The target is an antibiotic biosynthesis monooxygenase from Micrococcales.

Target sequence: MTTNKCRVIAIFTPKPELFSEVKDLLTVITPEVYKEPGCELYQLHESVDGQLVFVETWTTREDWVFHGTQDPVARIQAGIAGKLETDVVVMEMYETDAL

Starting nanobody, numbered sequentially along its chain: QVQLQESGGGLVQAGGSLRLSCAASGGTSSIYYMAWFRQAPGKAREFAAGIVLLLGITDYEDSVKGRFTISRDNAKNTMYLQMNSLKPEDTAVYYCAAVLLGKKRELGGIKDDDYWGKGTQVTVSS

Predicted complex (target, then binder):
């Protein structure tokens, strides 16, 4: 079965003095997200420019929508309040190269 | 206590557009997702569109996909619904709803004890 899975980039830009605190929060939450239906990839990355980036794959878009209403996202919102330079940047993406 | 106020409803010809707004006040930092529901005469209240405020994740009822666009401005604590290509069957009272942190809900599963606005009438004439 060929499905065009929901791919996501979510970019967090913490205030520099709060970077470690935000990184720790996002790290602790990651295992809980892997328990959610359709979570195939949810990997936190640190960019060289002081950003924290989730690279995500969800079996369906509906799985990603469900994720957005679950406890891990609510805990992220509460824990990062006032700690970012900018709003979270989210890119929803679908693969263009069929094989 | 969170309060929600809808605006932007009215009478419009079929094929036309309206933009609804929902301004949130009181305790708004605790809101993690918001939605628009609509209730046509004689029908149950139905989900139309929802948005996760932090991540901007949106979902739509099939009958409005491609015609309605939900958005938010977190700095203004305001959610919007841009309604294009309106049809007579879109005629309804449109309600804004919000869910606070610490409650688990599926999108579209907002309950009577969550926060609701008073509604704004949208009438689409043929």
């Amino acid at each position: 079965m060929t499905t065009n899975k929901c791919r996501v980039i979510a970019i967090f830009t913490p205030k520099p003095e709060l970077f470690s605190e935000v990184k720790d929060l996002l790290t602790v939450i990651t295992p809980e997200v892997y328990k959610e239906p359709g979570c195939e990839l949810y990997q936190l990355h640190e960019s060289v420019d002081g950003q924290l980036v989730f690279v995500e794959t969800w079996t369906t878009r509906e799985d990603w929508v469900f994720h957005g209403t679950q406890d891990p996202v609510a805990r992220i919102q509460a824990g990062i309040a006032g700690k970012l330079e900018t709003d979270v940047v989210v890119m929803e993406m679908y693969e263009t190269d069929a094989l | 206590q969170v309060q929600l106020q809808e605006s932007g409803g009215g009478l419009v010809q079929a094929g036309g557009s309206l933009r609804l707004s929902c301004a949130a006040s009181g305790g708004t930092s605790s809101i993690y997702y918001m939605a628009w529901f609509r209730q046509a005469p004689g029908k149950a209240r139905e989900f139309a569109a929802g948005i996760v405020l932090l991540l901007g994740i949106t979902d739509y009822e099939d009958s409005v996909k491609g015609r309605f666009t939900i958005s938010r401005d977190n700095a203004k604590n305001t959610m919007y619904l841009q309604m294009n290509s309106l049809k007579p069957e879109d005629t309804a009272v449109y309600y804004c709803a919000a869910v606070l942190l610490g409650k688990k809900r599926e999108l579209g599963g907002i309950k009577d004890d969550d926060y609701w606005g008073k509604g704004t009438q949208v009438t689409v004439s043929s």

All structures and effects on binding described here were computed rather than measured, and they may be mistaken.

The first candidate carried Tyr32Ala in the nanobody's CDR1 and was predicted to bind more tightly than the starting design. The tyrosine had rested against target Thr69 and hydrogen-bonded to its backbone, whereas alanine only grazed target Gln77. Losing contacts does not explain a gain, though the large ring may have fitted awkwardly. This candidate became the reference, the best design so far and the base for further mutations.

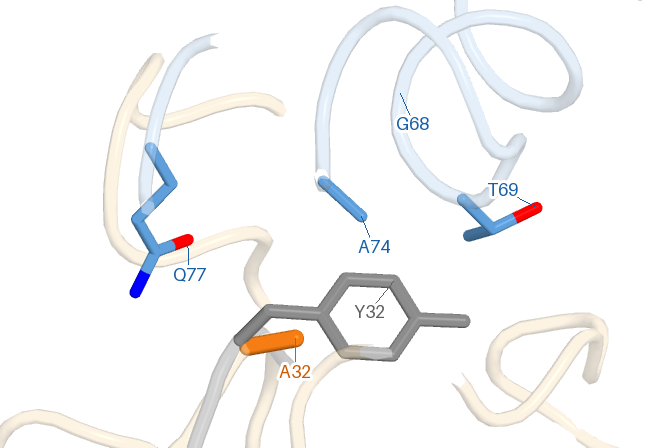
Tyr32Ala, with the old side chain in gray, the new one in orange, and target Gly68, Thr69, Ala74 and Gln77 in blue. Here and below, any dashes link polar atoms that lie close in one sampled model; the discussion ignores those that don't recur across predictions.

Val52Ser, in CDR2, ranked far lower than the reference. Valine had sat against target Gly68, which serine hardly reached. The binder's Leu54 picked up target Val73, but its Lys104 lost target Asp71. A glycine leaves a helix surface exposed, and a small polar side chain probably covers that spot poorly.

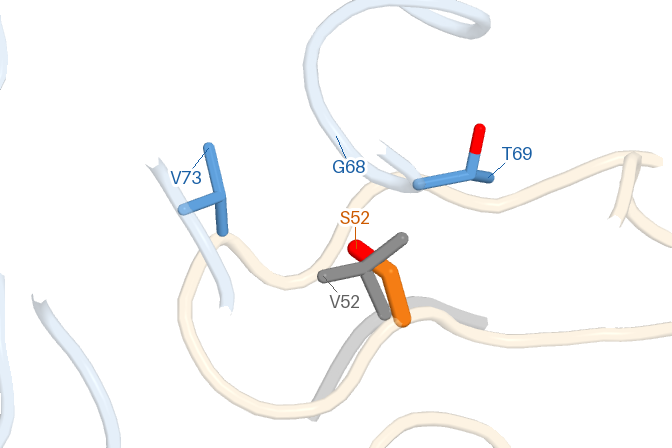
Val52Ser beside target Gly68, Thr69 and Val73.

Val52Ala was also expected to hurt badly. Alanine kept the contact with target Gly68, yet the binder's Leu54 lost target Val88 and its Lys104 lost target Asp71. Being nonpolar was evidently not enough, and valine's bulk may help seat the surrounding loops.

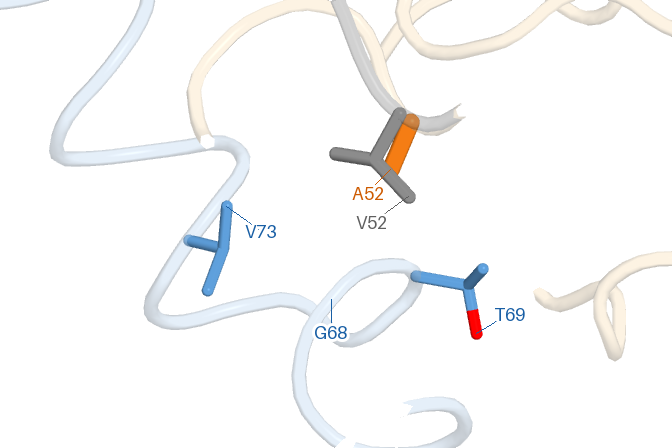
Val52Ala beside target Gly68, Thr69 and Val73.

The next candidate paired Thr58Asp in CDR2 with Leu107Glu in CDR3 and was predicted to bind much more weakly. Asp58 kept the backbone hydrogen bond to target Arg61 and added a salt bridge, but it also lay near the like charge of target Glu92. Glu107 gave up leucine's contact with target Thr69, and the binder's Lys104 again lost target Asp71. Repulsion, lost packing or both could have outweighed the new salt bridge.

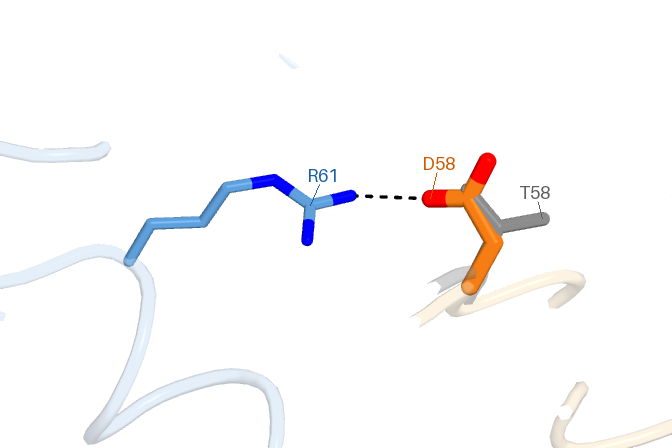
Thr58Asp with target Arg61.

Ile57Phe with Leu107Tyr ranked far lower. In the reference, Ile57 in CDR2 lay against Trp64 and Val65 on a target helix, and Leu107 against target Thr69. The candidate could not be placed reliably on the target, so its contacts are unknown. Two rigid rings may have been too bulky for these sites.

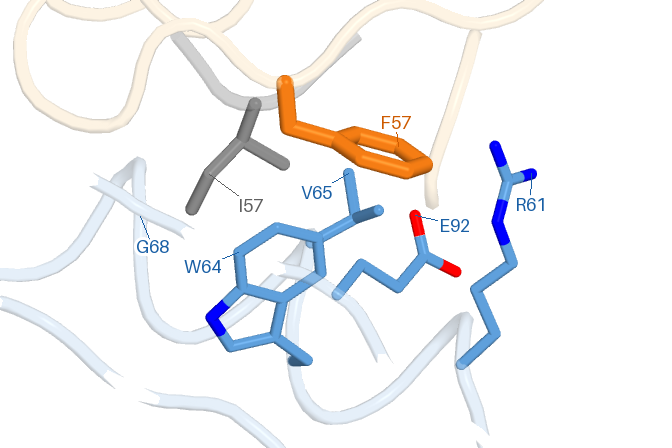
Ile57Phe among target Arg61, Trp64, Val65, Gly68 and Glu92.

Two CDR3 mutations, Leu101Met and Arg105Ser, were together expected to hurt greatly. Leu101 had covered target Ala74, Gln77 and Ala78, while Arg105 had made a backbone hydrogen bond to target Thr69. Serine can make the same backbone bond in principle, but no dependable binding geometry emerged to show what had changed.

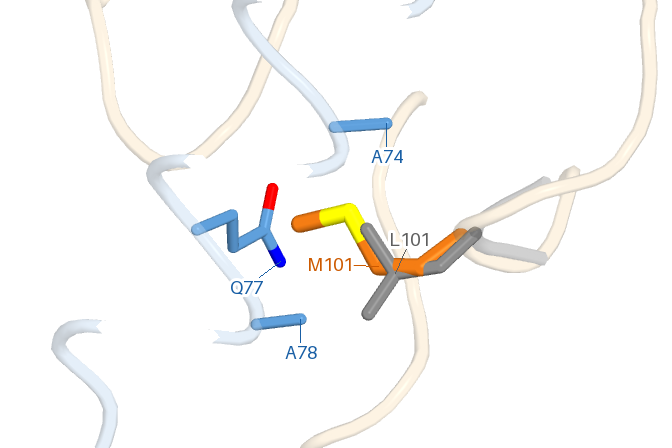
Leu101Met, laid onto the earlier design's pose, with target Ala74, Gln77 and Ala78.

Ile57Tyr with Leu107Phe was predicted to bind far more weakly. Aromatic rings again replaced the aliphatic side chains facing target Trp64, Val65 and Thr69, and again the model left the complex uncertain. Swapping which ring carried the hydroxyl offered no rescue.

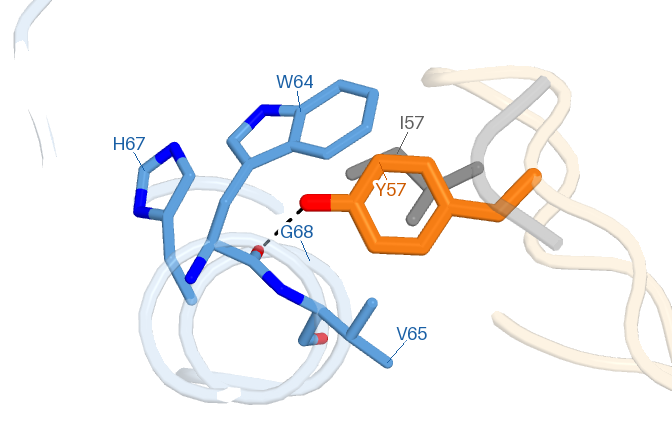
Ile57Tyr near target Trp64, Val65, His67 and Gly68.

Combining Ile57Thr with Glu106Leu gave a candidate that ranked much lower. Glu106 in CDR3 had only brushed target Phe66 and Thr69. Threonine branches like isoleucine but is smaller and polar, so it may cover target Trp64 and Val65 less well. With no trustworthy pose, this remained a guess.

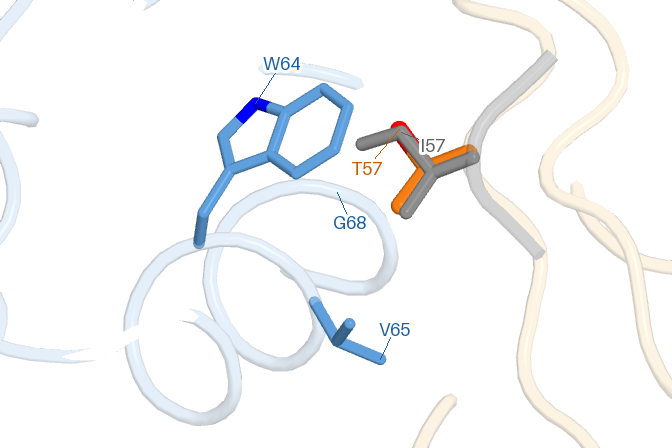
Ile57Thr near target Trp64, Val65 and Gly68.

Ile57Phe returned alongside Thr58Val, and the pair was expected to hurt severely. Thr58 had bonded to target Arg61 through its backbone, which valine could also do, but the binder found no convincing position. Every candidate that replaced Ile57 shared this problem, suggesting that isoleucine suited the site, although each also carried a second mutation.

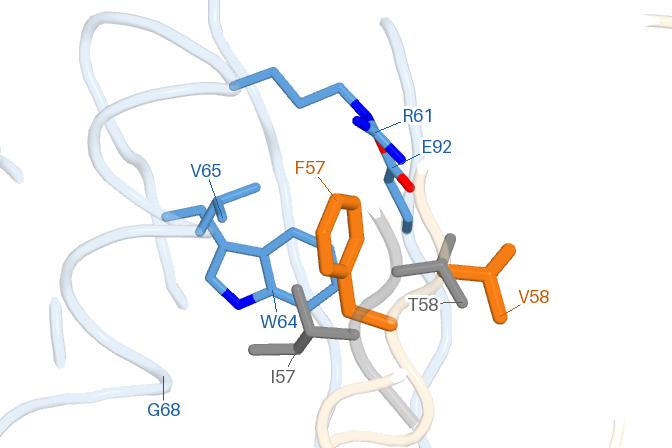
Ile57Phe and Thr58Val with target Arg61, Trp64, Val65, Gly68 and Glu92.

Thr28Ile and Ala32Gln, both in CDR1, were together predicted to tighten binding. Position 28 made no lasting contact with the target before or after. Gln32, however, reached much farther than alanine, hydrogen-bonding to the backbone of target Gly68 and Gln70 and lying against target Thr69 and Ala74. A neutral amide on a flexible arm is well suited to exposed backbone groups. The contacts pointed to Gln32, though this pairing could not exclude a role for Ile28. Both mutations entered the new reference.

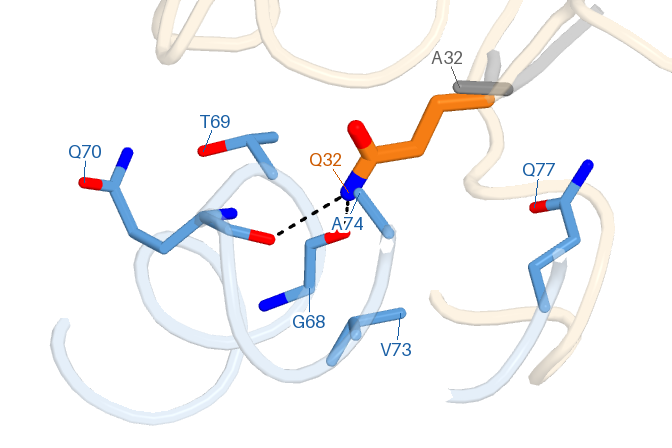
Ala32Gln with target Gly68, Thr69, Gln70, Val73, Ala74 and Gln77.

Leu101Tyr with Arg105Trp ranked far below that reference. Tyr101 gained a hydrogen bond and packing with target Asp71 and kept target Ala74, but left target Gln77. Trp105 leaned on target Thr69 without the former backbone hydrogen bond. The binder's Tyr33 and Leu107 also lost target Thr69, and its Glu106 lost target Phe66. The large rings seem to have made their own contacts at their neighbors' expense.

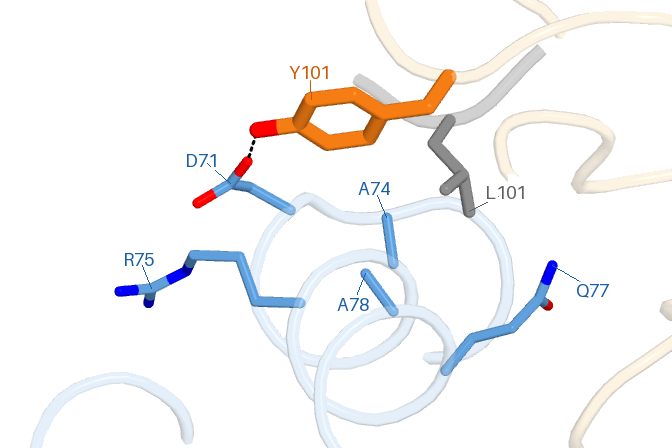
Leu101Tyr with target Asp71, Ala74, Arg75, Gln77 and Ala78.

Arg105Tyr with Glu106Leu was predicted to bind more weakly. The backbone hydrogen bond from position 105 to target Thr69 disappeared, leaving only a glancing contact. Glu106 had packed against target Phe66 in this reference, but leucine scarcely met it, despite being more hydrophobic. Either mutation may have nudged CDR3 out of place.

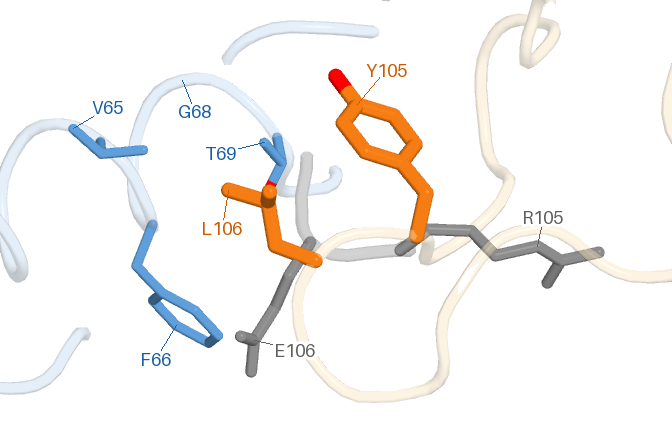
Arg105Tyr and Glu106Leu with target Val65, Phe66, Gly68 and Thr69.

On its own, Gln32Arg was expected to hurt substantially. Arginine formed a salt bridge with target Asp71 and hydrogen-bonded to the backbone of target Thr69 and Gln70, but lost target Gly68 and Ala74, and the whole binder shifted. The binder's Val52 gained target Thr69, and its Leu54 traded target Ile76 for Val73 and Ala74. Meanwhile, binder Ile31 lost its backbone hydrogen bond to target Gln77, and binder Tyr33 left target Thr69. Accommodating the longer, charged side chain apparently cost more than the salt bridge returned.

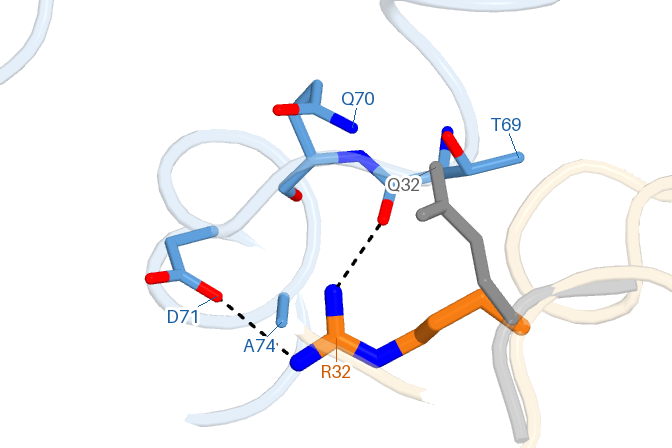
Gln32Arg, with the old binder laid onto the new pose, beside target Thr69, Gln70, Asp71 and Ala74.

Val52Leu ranked much lower. Leucine kept target Gly68 and extended to target Thr69, but the binder's Leu107 lost its own contact with that threonine. Since smaller residues had also fared poorly at position 52, the space appeared closely matched to valine.

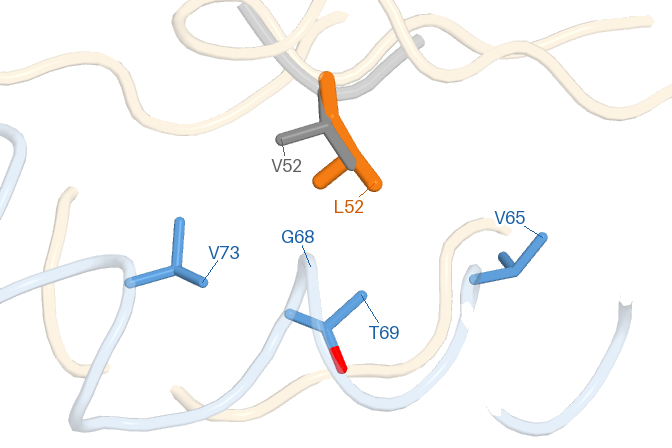
Val52Leu with target Val65, Gly68, Thr69 and Val73.

Weaker binding was predicted for Gln32Ser. Serine lost the hydrogen bonds to the backbone of target Gly68 and Gln70 and, like alanine, merely skimmed target Gln77. The binder's Glu106 and Leu107 also lost target Phe66 and Val65, respectively. Because Ile28 was still present, this comparison showed that glutamine itself mattered, probably through its reach as well as its polarity.

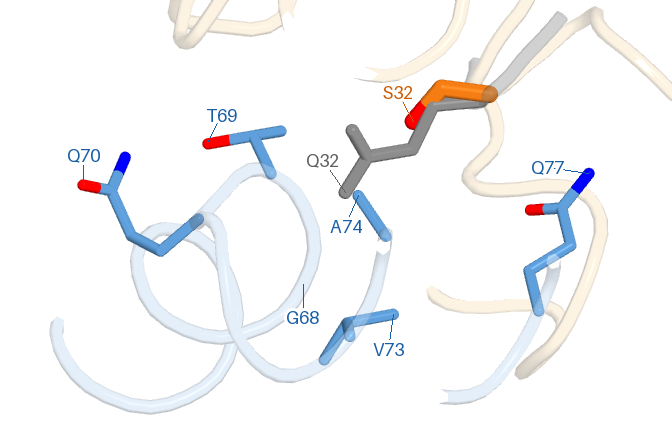
Gln32Ser with target Gly68, Thr69, Gln70, Val73, Ala74 and Gln77.

Val52Tyr together with Leu107Arg ranked far lower. Tyr52 met target Thr69 instead of Gly68, and Arg107 held no stable contact where leucine had covered target Val65 and Thr69. The binder's Gln32 lost both hydrogen bonds to the target backbone, along with its packing on target Thr69. New contacts from binder framework residues Arg72 and Asn74 to target Asp87 evidently did not make up for disrupting the center of the interface.

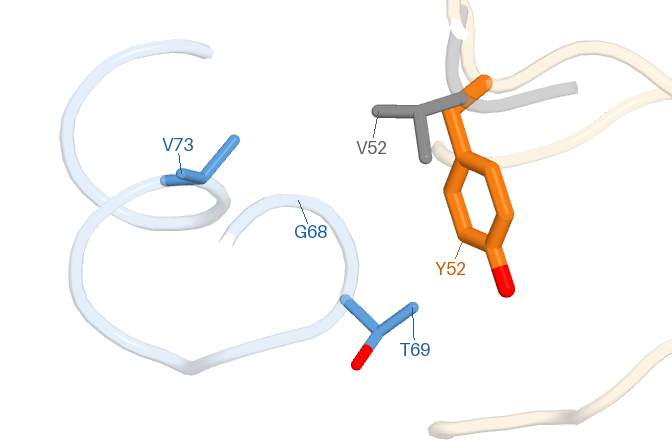
Val52Tyr with target Gly68, Thr69 and Val73.

Lys104Gly and Gly109Glu, both in CDR3, were expected to help. In the reference, Lys104 had made only marginal contact with target Thr69, Gln70 and Asp71. Gly104 formed a backbone hydrogen bond to target Gln70, and the binder's Arg105 gained one to the same residue. Position 109 stayed without a persistent target contact. Glycine's flexibility may have let the loop settle closer, although an indirect contribution from Glu109 could not be ruled out. The reference took on both mutations.

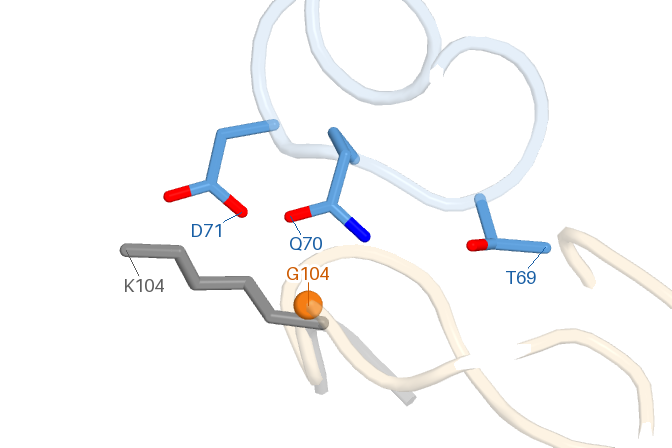
Lys104Gly with target Thr69, Gln70 and Asp71.

Leu55Ile in CDR2, combined with Leu107Gln, was predicted to bind much more weakly. Ile55 touched target Val73 and Val90 just as leucine had. Gln107 kept target Val65 but lost target Thr69, and the binder's Asp59 lost its salt bridge to target Arg61. A polar amide may suit position 107 poorly, but the altered branching at position 55 could also have contributed.

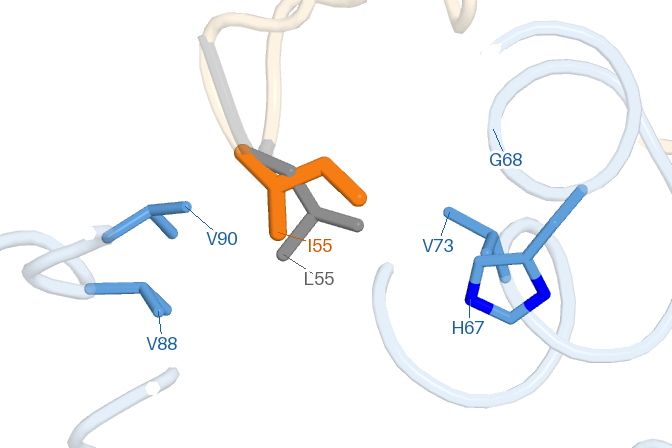
Leu55Ile with target His67, Gly68, Val73, Val88 and Val90.

The best design overall carried Thr28Ile, Tyr32Gln, Lys104Gly and Gly109Glu. It ranked far higher than the starting nanobody, and its interface was modelled with confidence.

Final sequence: QVQLQESGGGLVQAGGSLRLSCAASGGISSIQYMAWFRQAPGKAREFAAGIVLLLGITDYEDSVKGRFTISRDNAKNTMYLQMNSLKPEDTAVYYCAAVLLGKGRELGEIKDDDYWGKGTQVTVSS

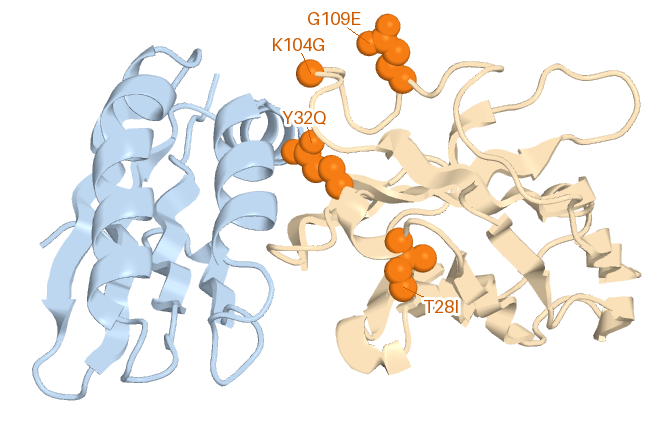
The whole final complex, with the target in pale blue, the binder in pale orange and the side chains that differ from the start as orange spheres.

For this target, the predictions favor a binder that forms neutral hydrogen bonds with the stretch from Gly68 to Gln70. Glutamine at binder position 32 did this with its reach to the target backbone, while the backbones of binder Gly104 and Arg105 engaged target Gln70 and, for Arg105, Thr69. Backbone bonds from binder Ile31 to target Gln77 and binder Thr58 to target Arg61 added support, as did the salt bridge from binder Asp59 to that arginine.

Around these bonds, the predictions favor closely fitted aliphatic side chains. Valine at binder position 52, over target Gly68, outranked both smaller and larger replacements. The binder's Leu54 and Leu55 covered the patch formed by target Val73, Ile76, Ile80, Val88 and Val90. Its Ile57 lay on target Trp64 and Val65, Leu101 on Ala74 and Gln77, and Leu107 on Val65 and Thr69, although the evidence for keeping these three came only from paired mutations. The predictions argue against new aromatic rings at binder positions 52, 57, 101, 105 and 107, against polar or charged residues at 107, and against salt bridges gained beside a like charge or at the price of shifting the binder.